# Nanobody mutations against a Geobacillus cytosolic protein

Target, a cytosolic protein from unclassified Geobacillus (possibly one domain): MEEQLLQFLADEPKWVVRALKLEVEKLERIHHRSDTETWAKIEELVHENSMRYFSFEDGKMFIEVASRLLKDVE

Starting nanobody (both chains are numbered sequentially): QVQLQESGGGLVQAGGSLRLSCAASGTFYIFNVMGWYRQAPGKERELVAGITSDGITNYADSVKSRFTISRDNAKNTVYLQMNSLKPEDTAVYYCAAYLVANGIKKYWGQGTQVTVSS

A model of the two together, with the target as the first chain:
């Protein structure tokens, strides 16, 4: 997960990386307040695009990694 | 799979306007960054305009004040209004979307040709 995300971010324009940081922060807020209705939509989206089930715990793990990698992005 | 479908390209004289549309399928409207790239012959693909899910925008310096990106989340659609077109805007325009969910995934449309004649 971490290595693949680093490689992806290295190839993108600066503004895109900043925009993705904002989206991860939004996802973190949804997760932190346990908004289960919105999280159900996220699970549906992930399942449609990956054929994998994306749990609330999987979301926590992704958010933690992504937030760390994006911490210093302005 | 997310699919992006572009429309609105064509031939226009310098000074004219075009509006590009890009429709996304599925439950795409949440947690995404969308944008328009363009690629002219012999050049690399460049970001022209981008928009976050909350409507925060950015533009390449070469198109500022002439181009406007917007989105309609109810229709899963992003638009690029292109005014005061110049021959140097001639390119294939590609819609792109970045889905932020278990990982970050990038999706491309097939491209639409914009040709600006002098």
């Amino acid at each position: 997960m971490e290595e693949q995300l680093l490689q992806f971010l290295a190839d993108e324009p600066k503004w895109v990386v900043r925009a993705l940081k904002l989206e991860v922060e939004k996802l973190e807020r949804i997760h932190h307040r346990s908004d289960t209705e919105t999280w159900a939509k996220i699970e549906e989206l992930v399942h449609e695009n990956s054929m994998r089930y994306f749990s609330f715990e999987d979301g926590k793990m992704f958010i933690e990694v992504a937030s760390r990698l994006l911490k210093d992005v302005e | 799979q997310v699919q992006l479908q572009e429309s609105g390209g064509g031939l226009v004289q310098a000074g004219g306007s075009l509006r590009l549309s890009c429709a996304a399928s599925g439950t795409f409207y949440i947690f995404n960054v969308m944008g328009w790239y363009r690629q002219a012959p012999g050049k690399e693909r460049e970001l022209v305009a981008g928009i976050t899910s909350d409507g925060i925008t950015n533009y390449a310096d070469s198109v500022k004040s002439r181009f406007t990106i917007s989105r309609d989340n109810a229709k899963n659609t992003v638009y690029l209004q292109m005014n005061s077109l110049k021959p140097e805007d001639t390119a294939v325009y590609y819609c792109a979307a970045y889905l932020v969910a278990n990982g970050i995934k990038k999706y491309w449309g097939q491209g639409t040709q914009v040709t600006v004649s002098s």

All structures and binding effects reported here are computed predictions, not measurements.

## Round 1: I51T and V100A

For I51T with V100A, the predicted binding verdict is neutral. CDR2 residue 51 only grazes target W15 in either form. In CDR3, valine rests against target E23, V24 and F62, whereas the smaller alanine makes only light contacts. The starting design remains the template.

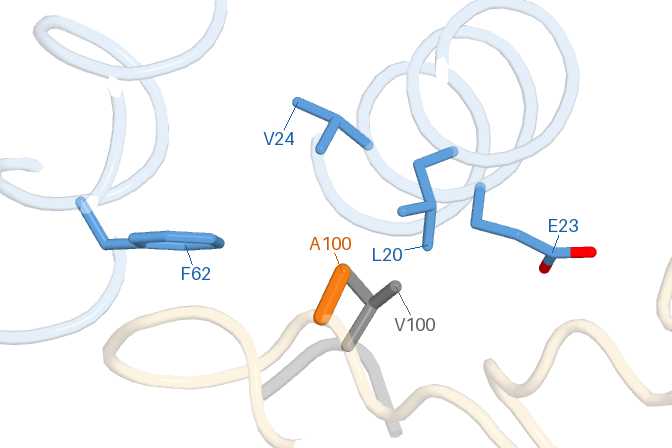
V100A near target L20, E23, V24 and F62, with the old side chain gray, the new one orange and target residues blue. Each close-up shows one of several predicted models, with close polar atoms joined by dashes; only those that persist from model to model count as bonds in the text.

## Round 2: T27R

Against the template, T27R ties on predicted affinity. The longer CDR1 arginine reaches target E48, which threonine only brushes, but forms no salt bridge. Binder Q1 and V2 lose their hydrogen bonds to the target, possibly offsetting the new contact.

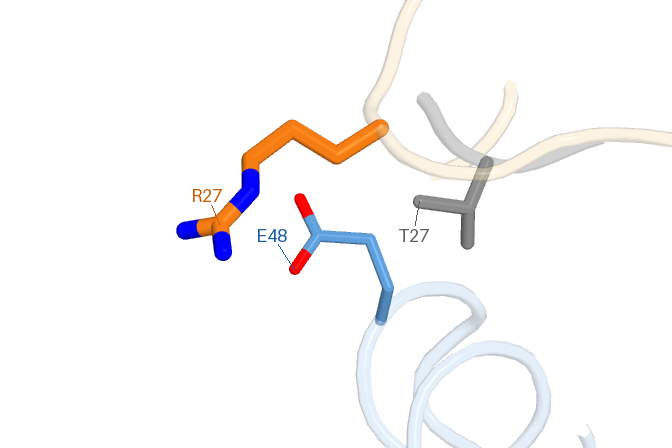
T27R beside target E48, with the old binder overlaid on the new pose.

## Round 3: F31I

F31I moves predicted binding in neither direction. The CDR1 phenylalanine lies across target K26, L27, I30, T38 and I42. Isoleucine keeps the hydrophobic contacts with L27 and I30 and adds target E23, suggesting that the ring is dispensable.

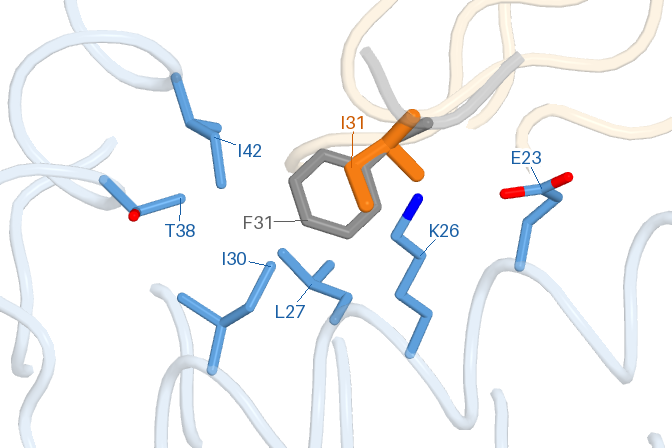
F31I with target E23, K26, L27, I30, T38 and I42.

## Round 4: T52F

For predicted binding, T52F is strongly detrimental. The CDR2 threonine fits against target W15 and A19, and the mutant cannot be placed reliably on the target. A phenyl ring is probably too bulky this close to the helix.

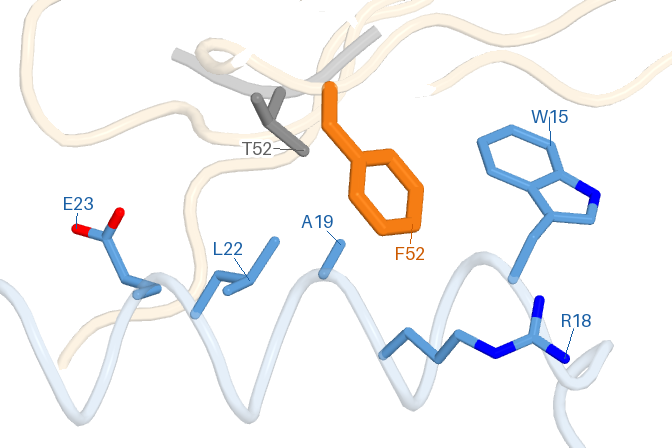
T52F with target W15, R18, A19, L22 and E23.

## Round 5: F31N

The verdict on F31N is essentially unchanged predicted binding. Polar asparagine only skims the surface that phenylalanine covers. New contacts from binder K105 and Y107 around target N49 may compensate.

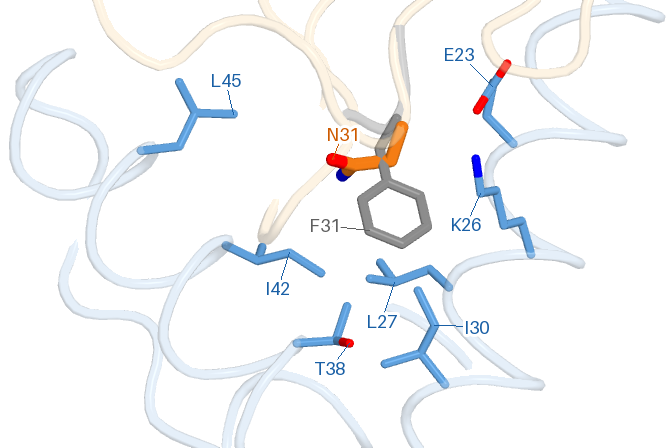
F31N near target K26, L27, I42 and L45.

## Round 6: G26Y and G103T

Given G26Y and G103T, the variant is expected to equal the template in binding. In CDR1, tyrosine settles against target L45, where glycine only brushes target E48. CDR3 residue 103 stays in faint contact with target F62. The added hydrophobic contact brings no evident net gain.

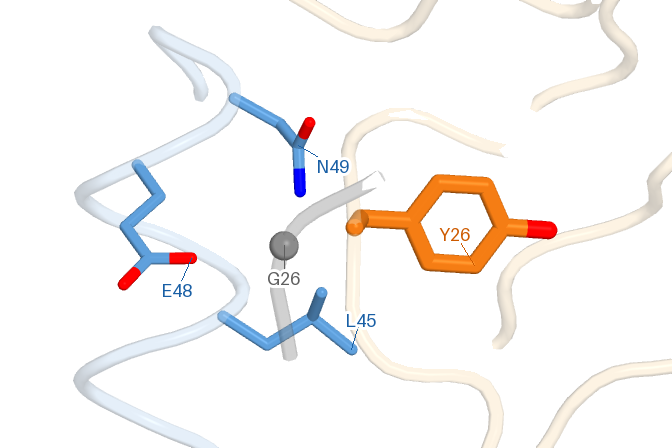
G26Y with target L45, E48 and N49.

## Round 7: T27L and F31I

Looking at T27L with F31I, the predicted effect on binding is neutral. Leucine, like threonine, hardly engages target L45. Isoleucine again preserves the ring's contacts with target L27 and I30, consistent with round 3.

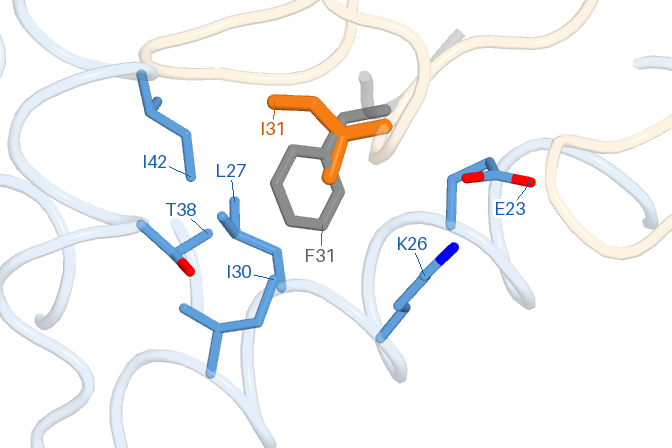
F31I near target K26, L27, I30 and I42.

## Round 8: F31N and I56F

The F31N/I56F variant ties with the template on predicted affinity. Asparagine again gives up the ring's close contacts. CDR2 residue 56 remains at the fringe of target W15 and L22, so its larger side chain apparently buries little extra surface.

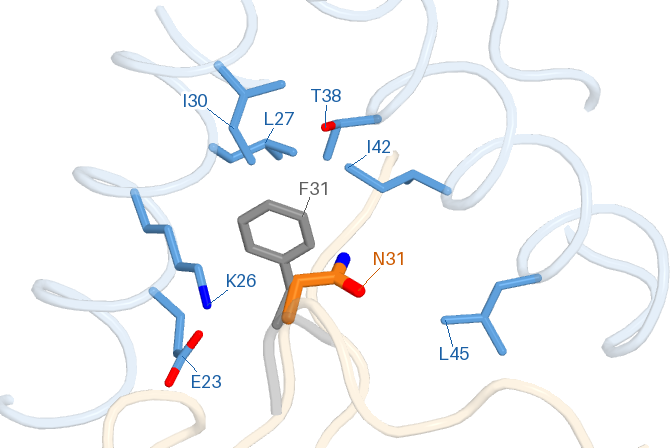
F31N near target E23, L27, I42 and L45.

## Round 9: F31A and K105S

With F31A and K105S, predicted binding moves upward. Of the ring's partners, alanine retains only target L27, and CDR3 residue 105 has no persistent target contact as lysine or serine. Binder A101 gains contact with target V46, while binder L99 leaves target L45. The loops may seat differently, but the contacts do not clearly explain the gain, and neither mutation can be credited alone. This variant becomes the template.

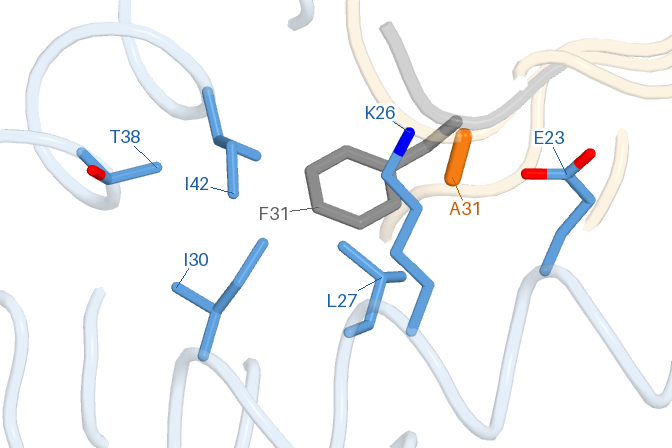
F31A with target K26, L27, I30, T38 and I42.

## Round 10: K106N

For binding to the target, K106N is predicted to be detrimental. The CDR3 lysine lies along target F8 and forms a salt bridge with target E12. Shorter, uncharged asparagine keeps only the F8 contact, so the missing ion pair is the likely cause.

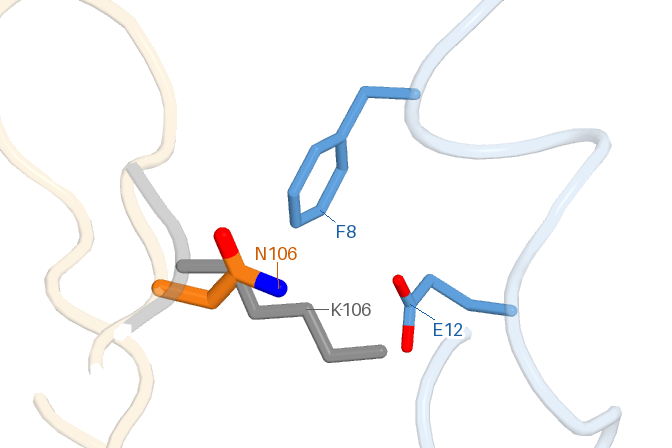
K106N with target F8 and E12.

## Round 11: A101G

The verdict on A101G is improved predicted binding. The CDR3 alanine contacts target V46 and F54, whereas glycine makes a backbone hydrogen bond to target R52. Binder S105 also bonds to R52, binder N102 bonds to the backbone of target Y53, and binder L99 takes up the V46 contact. Glycine's small size and flexibility plausibly let CDR3 settle against this target loop. A101G joins the template.

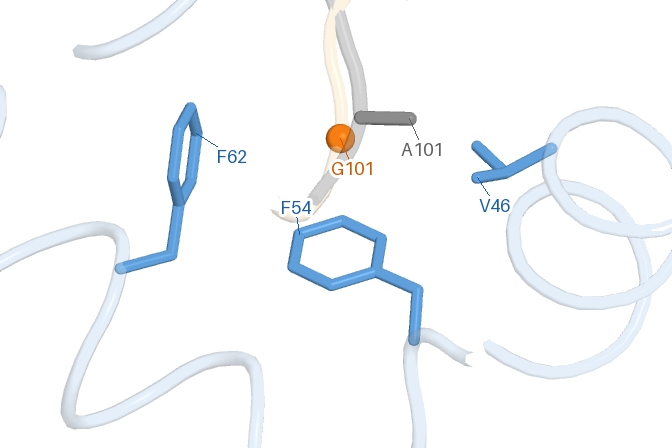
A101G with target V46, F54 and F62.

## Round 12: I30Y

I30Y is expected to match the template in binding. The CDR1 isoleucine touches target I42, and tyrosine extends to target T38 as well. This site seems to accept a larger side chain without rewarding it.

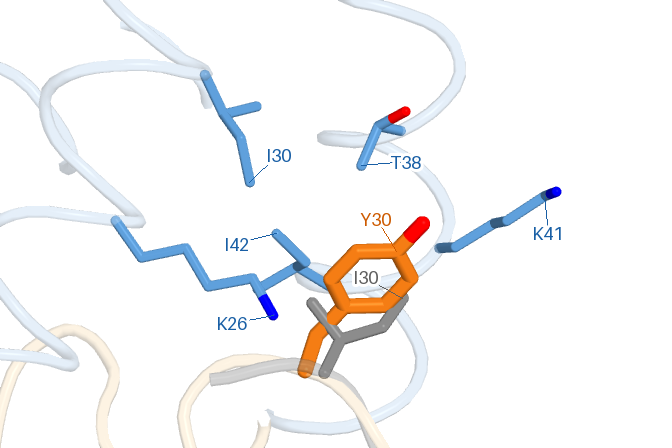
I30Y near target T38, K41 and I42.

## Round 13: Y29G

For Y29G, the computed binding verdict is neutral. The CDR1 tyrosine has no lasting target contact, and glycine only grazes target K26, so the ring probably contributes little. Binder V100 loses contact with target L27 at no apparent cost.

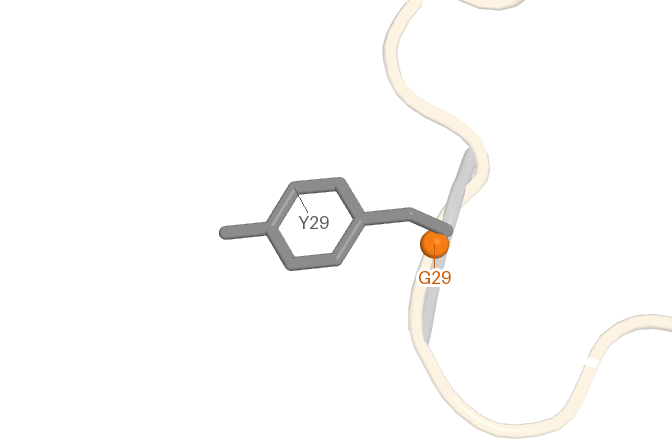
Y29G, with no target residue close enough to be drawn.

## Round 14: I104E

Against the template, I104E loses heavily on predicted affinity. The CDR3 isoleucine occupies a hydrophobic patch formed by target L5, F8 and L20. Glutamate abandons it for target Q4, probably because burying a charge there is costly. Binder N102 also loses its hydrogen bonds to target R52 and Y53.

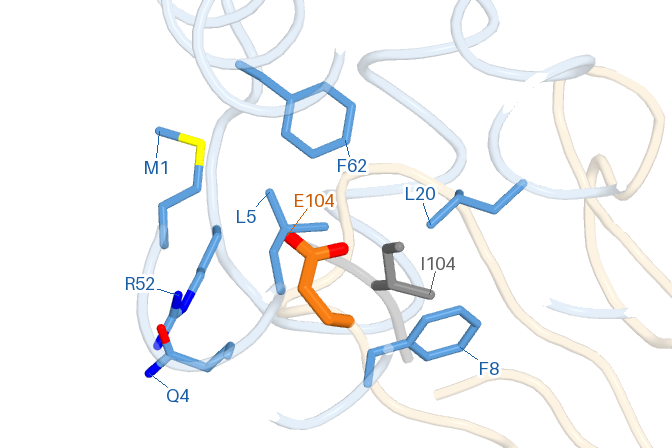
I104E near target Q4, L5, F8 and L20.

## Round 15: A31I and N58Y

With A31I and N58Y, predicted binding moves downward. Isoleucine adds target K26 to alanine's L27 contact, and CDR2 residue 58 meets target W15 in either form. In CDR3, L99 and V100 lose contacts with target V46 and L27, and G101 loses its bond to target R52. The added bulk may shift the binder, though neither mutation is isolated.

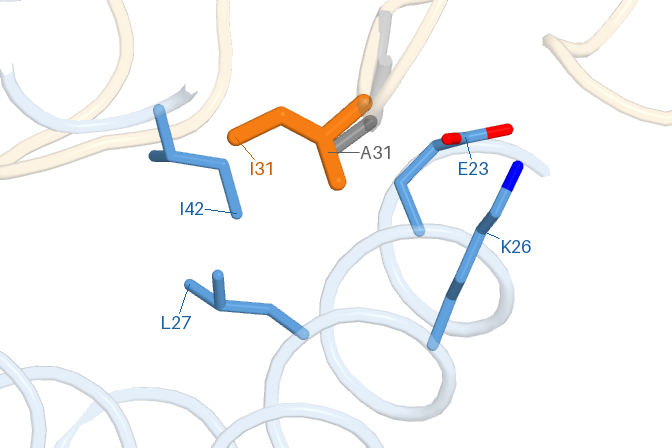
A31I with target E23, K26, L27 and I42.

## Round 16: I30Y and N102P

Together, I30Y and N102P are neutral for predicted binding. Tyrosine keeps target I42 and adds target K26 and I30. In CDR3, proline retains asparagine's backbone bond to target R52 and contact with F54, but gives up the Y53 hydrogen bond and gains nonpolar contact with V46. Binder G101 loses its R52 bond, so gains and losses may cancel.

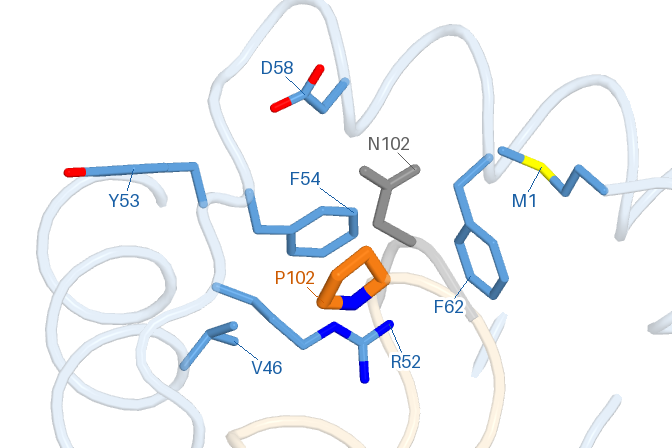
N102P near target V46, R52, Y53 and F54.

## Round 17: S53P

The verdict on S53P is essentially unchanged predicted binding. The CDR2 serine hydrogen-bonds to target E23 and K26. Proline, lacking both a hydroxyl and a backbone NH, simply leans against E23, which suggests those bonds add little net stability.

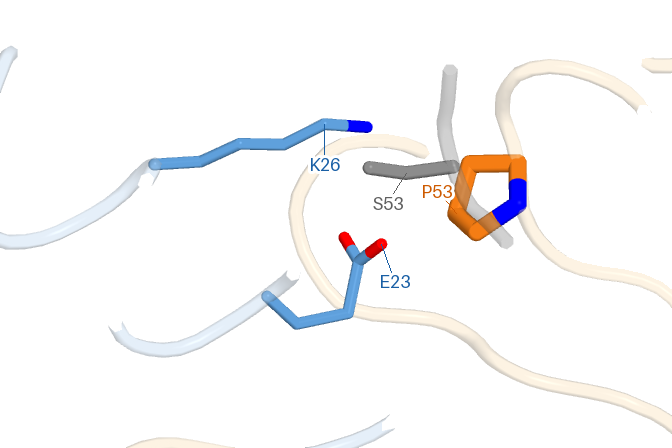
S53P with target E23 and K26.

## Final design

The best design is the round 11 template, carrying F31A, A101G and K105S. It has a confidently modelled interface and is predicted to bind better than the start.

Final sequence: QVQLQESGGGLVQAGGSLRLSCAASGTFYIANVMGWYRQAPGKERELVAGITSDGITNYADSVKSRFTISRDNAKNTVYLQMNSLKPEDTAVYYCAAYLVGNGISKYWGQGTQVTVSS

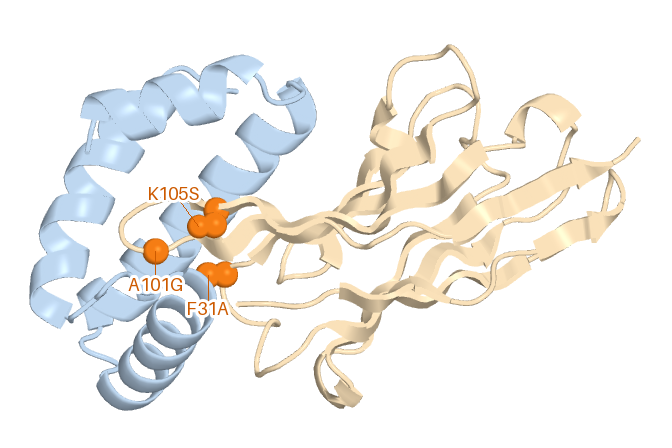
The final complex, with the target pale blue, the binder pale orange and side chains that differ from the start as orange spheres.

## What the target favors

The predictions favor an interface anchored by CDR3: hydrophobic I104 against target L5, F8 and L20, positively charged K106 beside target E12, and glycine at 101 next to the target's R52–F54 loop. In CDR2, they favor a compact residue such as T52 against target W15 and A19. Binder V33, D54 and Y98 also maintain contacts but are never varied.

CDR1 is tolerant, and extra bulk there brings no predicted gain. Alanine at binder position 31 and serine at 105 are supported only as a pair. The changes to avoid are an acidic residue at 104, a large ring at 52, loss of the charge at 106, and enlarging 31 and 58 together.